# Reading a Nanobody Interface on Archaeal IF-2 Beta

## The surface under the binder

The surface covered here is mostly helical, a strip where nonpolar side chains lie beside a positively charged arginine, with a loop along one edge. It belongs to translation initiation factor IF-2 subunit beta from Micrarchaeota archaeon, part of the factor that brings initiator tRNA to the ribosome. The binder is a nanobody, a single antibody domain that makes contact largely through its CDR loops.

Target sequence: MSSANYEALLTRVKEKHSVKTSSGERFEAPVFIIALVGSKTFIKNFEEVAEKLRRPKEFLAKFLFKELATPGALQGRELILHAKLQPRLMQEKLASFITRMVMCKECGKPDTHLEHGGRHVEFIVCEACGARRPAL

Starting binder sequence: EVQLAESGGGLVEPGGSLRLSCAASGRISSVFAMGWGRQAPGKQRELVATIFNGGITLYVDSVKGRFTISRDNAKNTVYLQMNSLKPEDTAVYYCNAASPTSPSESKESWGQGTQVTVSS

Numbering is sequential along each chain, not an antibody scheme. In the starting model, binder F52 and I56 in CDR2 pack on the target helix, F52 against Q91, E92 and A95, and I56 against A95 and I98. Target R88 is the polar centre: binder T50 and N96 hydrogen-bond to it, and E108 forms a salt bridge with it. Binder S106, in CDR3, hydrogen-bonds to target Q86 in the loop.

Structures and outcomes alike are computed: a structure prediction model's score for the interface, not a laboratory assay, decides whether an effect counts as positive or negative. Each candidate is compared with the template, the best design so far, and replaces it only if its predicted binding is stronger.

## R88 and the CDR2 face

The first candidate carries one swap, N96D, in CDR3. It is predicted to bind far more weakly, so the template stays as it was. N96 hydrogen-bonds to target R88; with D96 the model settles on no reliable docked position, so there are no new contacts to read. A negative charge facing an arginine would normally seem welcome, and the contacts do not explain the loss.

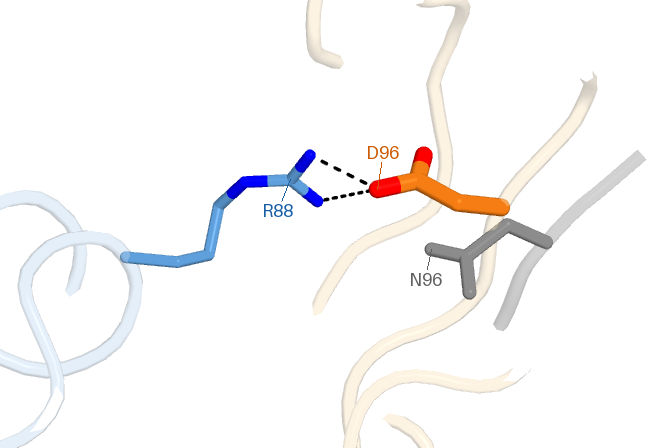
Binder N96D near target R88, with the old side chain in gray, the new one in orange and the target residue in blue. In every panel, a dashed line is a polar contact in that particular model; the text goes by what most predictions agree on, which may be fewer bonds.

The next candidate combines F52Y/Y59W/S106G. The predicted effect is strongly negative, and the template is kept. F52 lies on target Q91, E92 and A95, S106 hydrogen-bonds to Q86, and Y59 has no steady contact. Glycine has no side chain with which to replace the serine's hydrogen bond, which may contribute, but the three swaps cannot be separated.

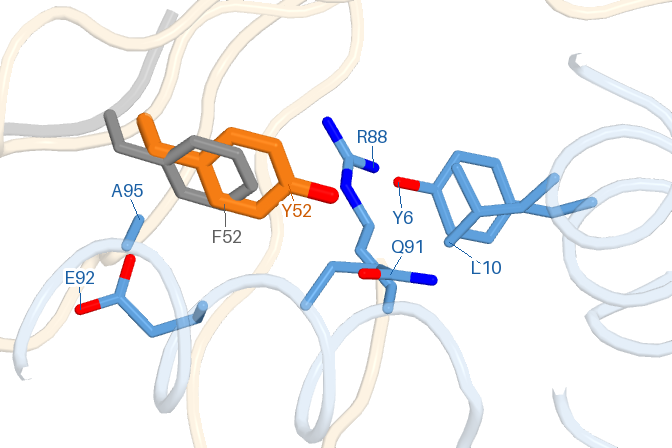
Binder F52Y beside target Q91, E92 and A95.

T50V is tried alone in CDR2. Predicted binding is much weaker, and T50 remains. Threonine and valine are similar in size, but valine lacks the hydroxyl group. The likely cost is therefore the hydrogen bond from T50 to target R88, although the variant's own pose is too uncertain to confirm this.

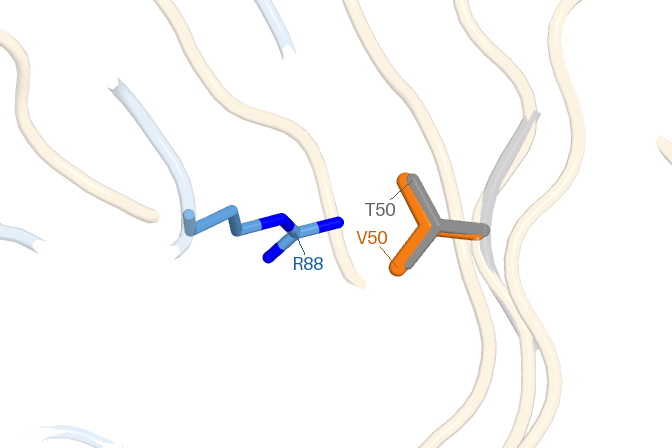
Binder T50V near target R88, with the variant laid onto the earlier design's pose.

F52M/S104K pairs a CDR2 swap with one in CDR3. The modelled interaction becomes far weaker, leaving the template unchanged. Methionine is nonpolar but not aromatic, so it may be a poorer match for the place F52 occupies on Q91, E92 and A95. S104 only grazes target L68, T70, L85 and L89, a largely nonpolar group that offers a lysine's charge no obvious partner. Either swap, or both, could be responsible.

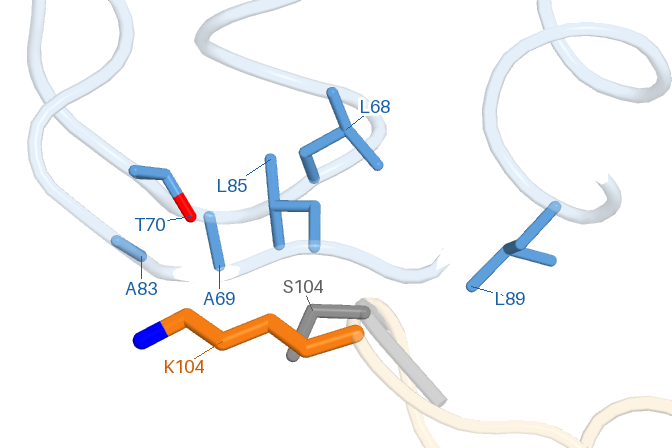
Binder S104K near target L68, T70, L85 and L89.

F52H/S104N/E108H touches three positions. This candidate is also predicted to bind far more weakly and is set aside. Of its old contacts, the salt bridge between E108 and target R88 is the clearest possible loss, since histidine does not supply glutamate's negative charge. F52H also replaces a nonpolar ring with a more polar one, and the result does not divide the blame.

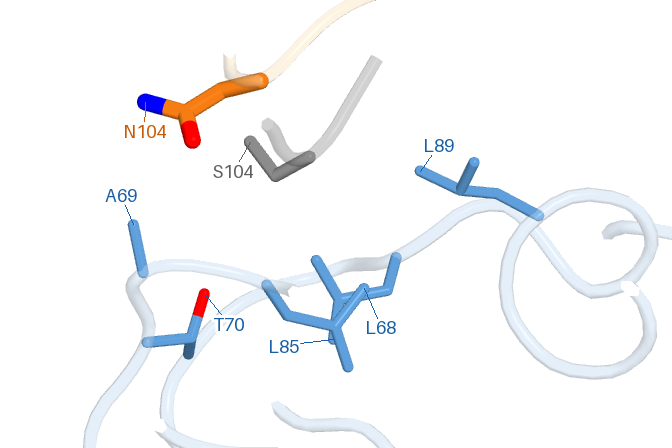
Binder S104N near target L68, T70, L85 and L89, with the variant laid onto the earlier design's pose.

## The CDR3 tip

P100K/P103L replaces two prolines in CDR3. Predicted binding is stronger, a plain gain, and both swaps are carried into the new template. P100 had no steady contact; K100 packs on target L89, although it also sits near K93, which has the same charge. L103 still makes only light contacts, now reaching L85 as well as E67, L68, A69 and L89. The whole pose shifts, and S106 now packs on L89. Added nonpolar contact around L89 may help, but the gain belongs to the pair.

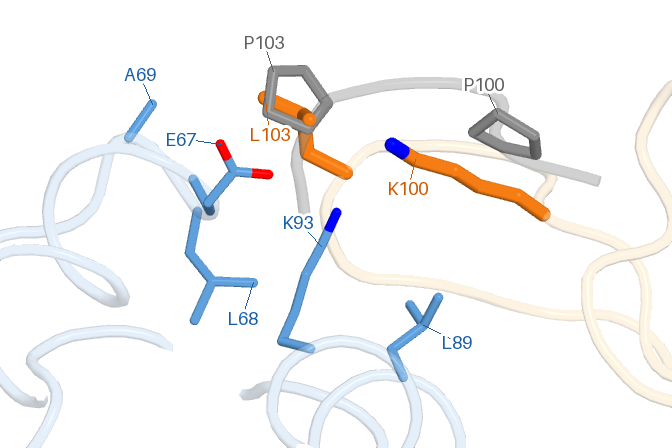
Binder P100K and P103L near target L68, L89 and K93.

On this template, T50V/K100R/S102T is tested. The predicted effect is strongly negative, so K100 and its neighbours stay. K100R preserves the positive charge, and S102 only brushes target L89. T50 now touches R88 only lightly, so a lost hydrogen bond cannot simply be invoked here. The contacts leave the size of the drop unexplained.

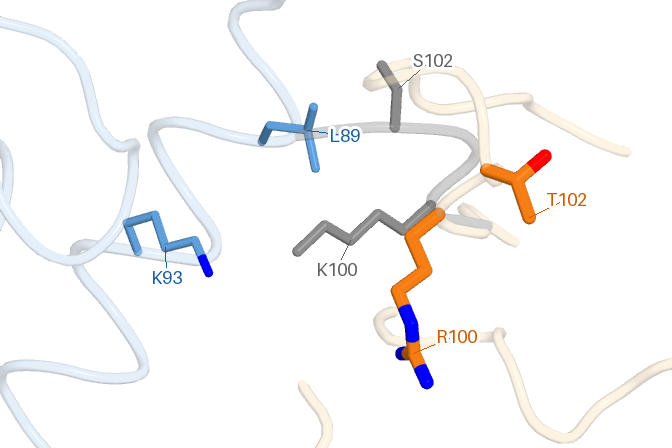
Binder K100R and S102T near target L89 and K93, with the variant laid onto the earlier design's pose.

S102G/E108Y comes next. The modelled interaction gets far weaker, and neither swap is kept. S102 has little contact to lose, whereas E108 forms a salt bridge with target R88. Tyrosine is large and aromatic but carries no negative charge to pair with the arginine, a plausible reason for the drop, though the swaps were made together.

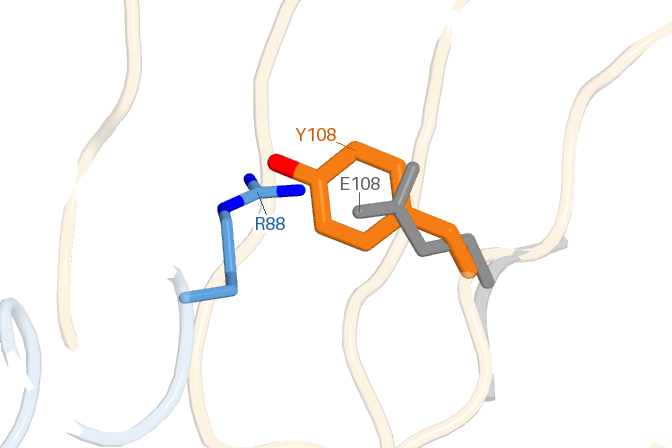
Binder E108Y near target R88, with the variant laid onto the earlier design's pose.

S104H is a single swap in the same loop. It is predicted to bind far more tightly and becomes the template. S104 had met the target through a backbone-to-backbone hydrogen bond with Q86. H104 keeps that bond, while its side chain hydrogen-bonds to the backbone of L68 and packs on L85. Binder L103 now packs on L68 as well, although S106 loses its backbone hydrogen bond to Q86. Histidine probably suits this spot because it is both polar and aromatic, able to bond and pack at once.

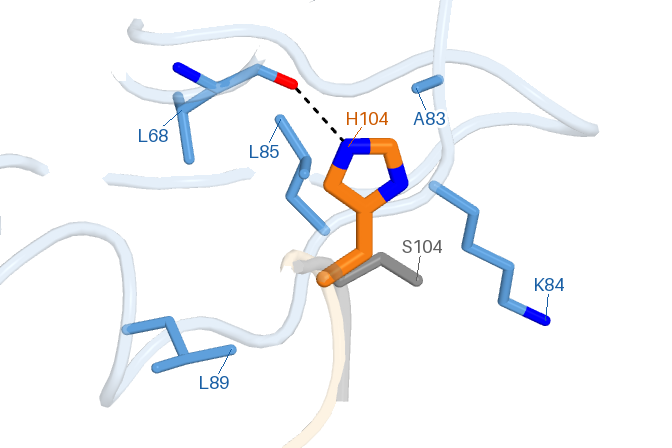
Binder S104H near target L68 and L85.

## Back to R88 and CDR2

N96D is now placed on the improved template. Predicted binding is weaker, a plain loss rather than a large one, and N96 is retained. This time the pose can be read: D96 exchanges the asparagine's hydrogen bond to target R88 for a salt bridge. That looks favorable on paper, so the contacts do not account for the result.

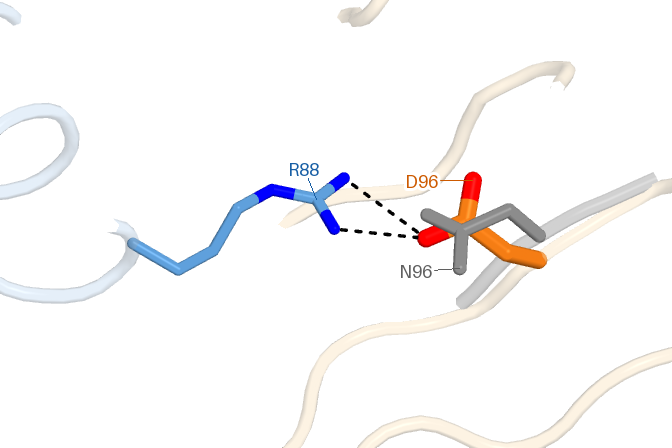
Binder N96D near target R88 on the updated template.

T50I/F52G/G54S changes three CDR2 positions. The candidate is predicted to bind much more weakly, and the template survives intact. F52G removes the entire side chain that covers Q91, E92 and A95, a likely cost. T50 and G54 make only light contacts, with R88 and T99 respectively, but their shares remain unknown.

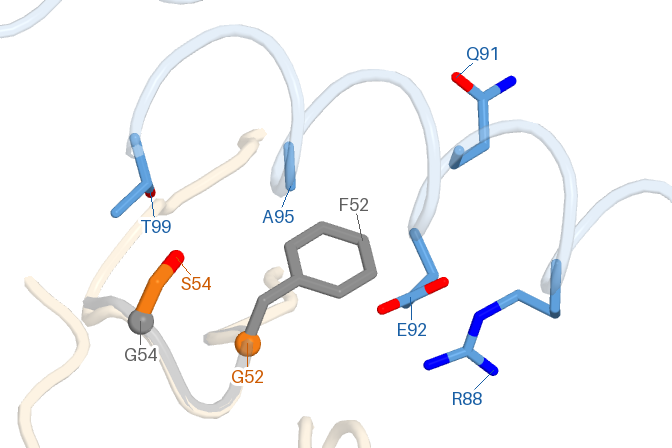
Binder F52G and G54S near target Q91, E92, A95 and T99, with the variant laid onto the earlier design's pose.

T50Q/H104L/E108Q spans CDR2 and CDR3. Its predicted effect is strongly negative, and all three original residues stay. Leucine can pack but cannot hydrogen-bond through its side chain as H104 does to the backbone of L68. Glutamine is close to glutamate in size but neutral, so E108Q gives up the charge facing R88. Both losses are plausible causes, neither of them isolated.

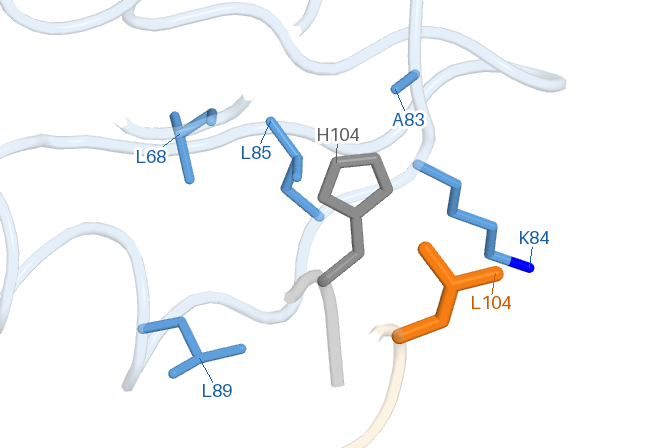
Binder H104L near target L68 and L85, with the variant laid onto the earlier design's pose.

F52G/S106K/E108Q follows. Predicted binding is far weaker, and nothing carries forward. The candidate removes the F52 ring from the helix and the E108 charge from R88, and it puts a lysine where S106 packs on L89. Losing both the ring and the charge would fit the drop, without showing which matters more.

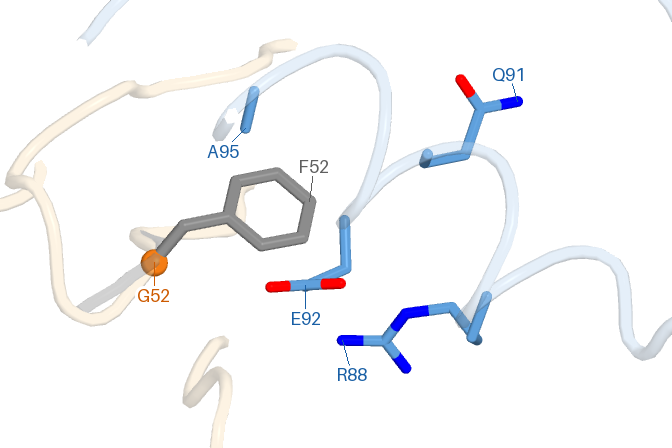
Binder F52G near target Q91, E92 and A95, with the variant laid onto the earlier design's pose.

F52N/I56L alters two packing residues. The modelled interaction is much weaker, so F52 and I56 remain. Asparagine is smaller and more polar than phenylalanine, a poor substitute for nonpolar packing. I56L is subtler: leucine has the same size as isoleucine but a different shape, and its effect against A95 and I98 cannot be judged separately.

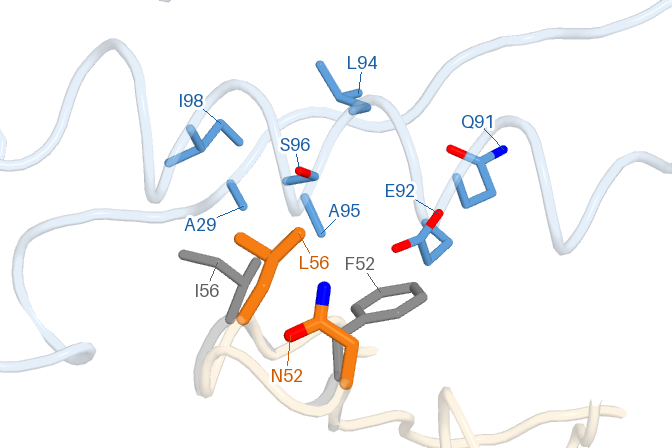
Binder F52N and I56L near target Q91, E92, A95 and I98, with the variant laid onto the earlier design's pose.

## The outer edge of CDR2

G54N/L58M/N96D joins two CDR2 swaps to one in CDR3. Predicted binding is stronger, a plain gain, and all three enter the template. G54 barely met T99; N54 hydrogen-bonds to T99 and to the backbone of A95, and packs on both residues. M58 trades L58's contacts with A29 and V31 for packing on V31, Q91, L94 and A95. D96 forms its salt bridge with R88, and I56 gains contact with T99, while K64 loses its salt bridge with E28. Since N96D alone weakened predicted binding on this same template, the gain probably depends on G54N, L58M or both, perhaps through added contact along the helix.

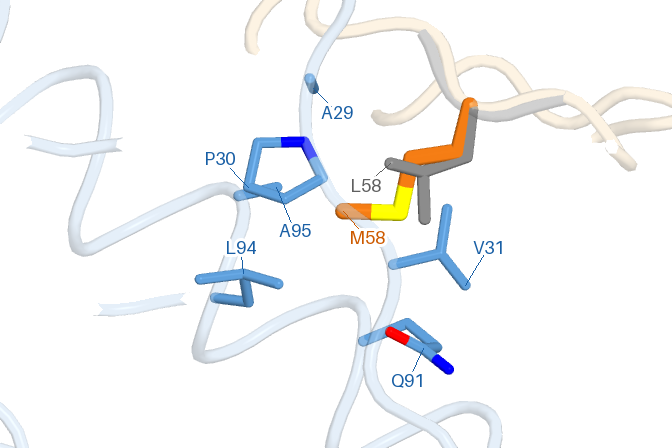
Binder L58M near target V31, Q91, L94 and A95, with the old binder laid onto the new pose.

## The finished interface

This last candidate is the best design overall, predicted to bind far more tightly than the starting one. It differs by G54N/L58M/N96D/P100K/P103L/S104H.

Final binder sequence: EVQLAESGGGLVEPGGSLRLSCAASGRISSVFAMGWGRQAPGKQRELVATIFNNGITMYVDSVKGRFTISRDNAKNTVYLQMNSLKPEDTAVYYCDAASKTSLHESKESWGQGTQVTVSS

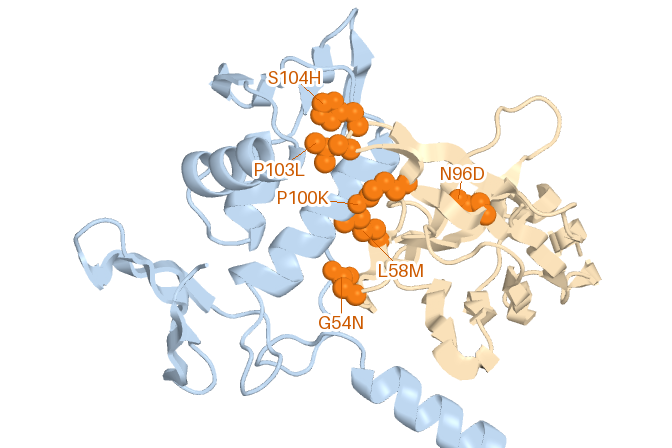
The whole final complex, with the target in pale blue, the binder in pale orange and the side chains that differ from the start shown as orange spheres.

## What this target wants from a binder

The predictions favor a nonpolar CDR2 face against the target helix. Position 52 appears to want phenylalanine: tyrosine, methionine, histidine, asparagine and glycine all appeared in much weaker candidates, though always alongside other swaps. I56 and M58 extend the packing, and N54 adds hydrogen bonds at the edge, with credit for its arrival shared.

Target R88 favors a negative charge at binder position 108, where histidine, tyrosine and glutamine each accompanied large losses, never alone. Charge is no general recipe, however: D96 hurt by itself on two templates and was kept only in company. T50 is best left alone, since valine was costly as a single swap.

In CDR3, H104 has the clearest support. It combines a side-chain hydrogen bond with packing, while lysine, asparagine and leucine appeared there only in losing combinations. K100 and L103 are favored as a pair beside the target's leucines. The main things to avoid are stripping the ring from position 52, neutralizing position 108, and assuming that a new salt bridge must improve predicted binding.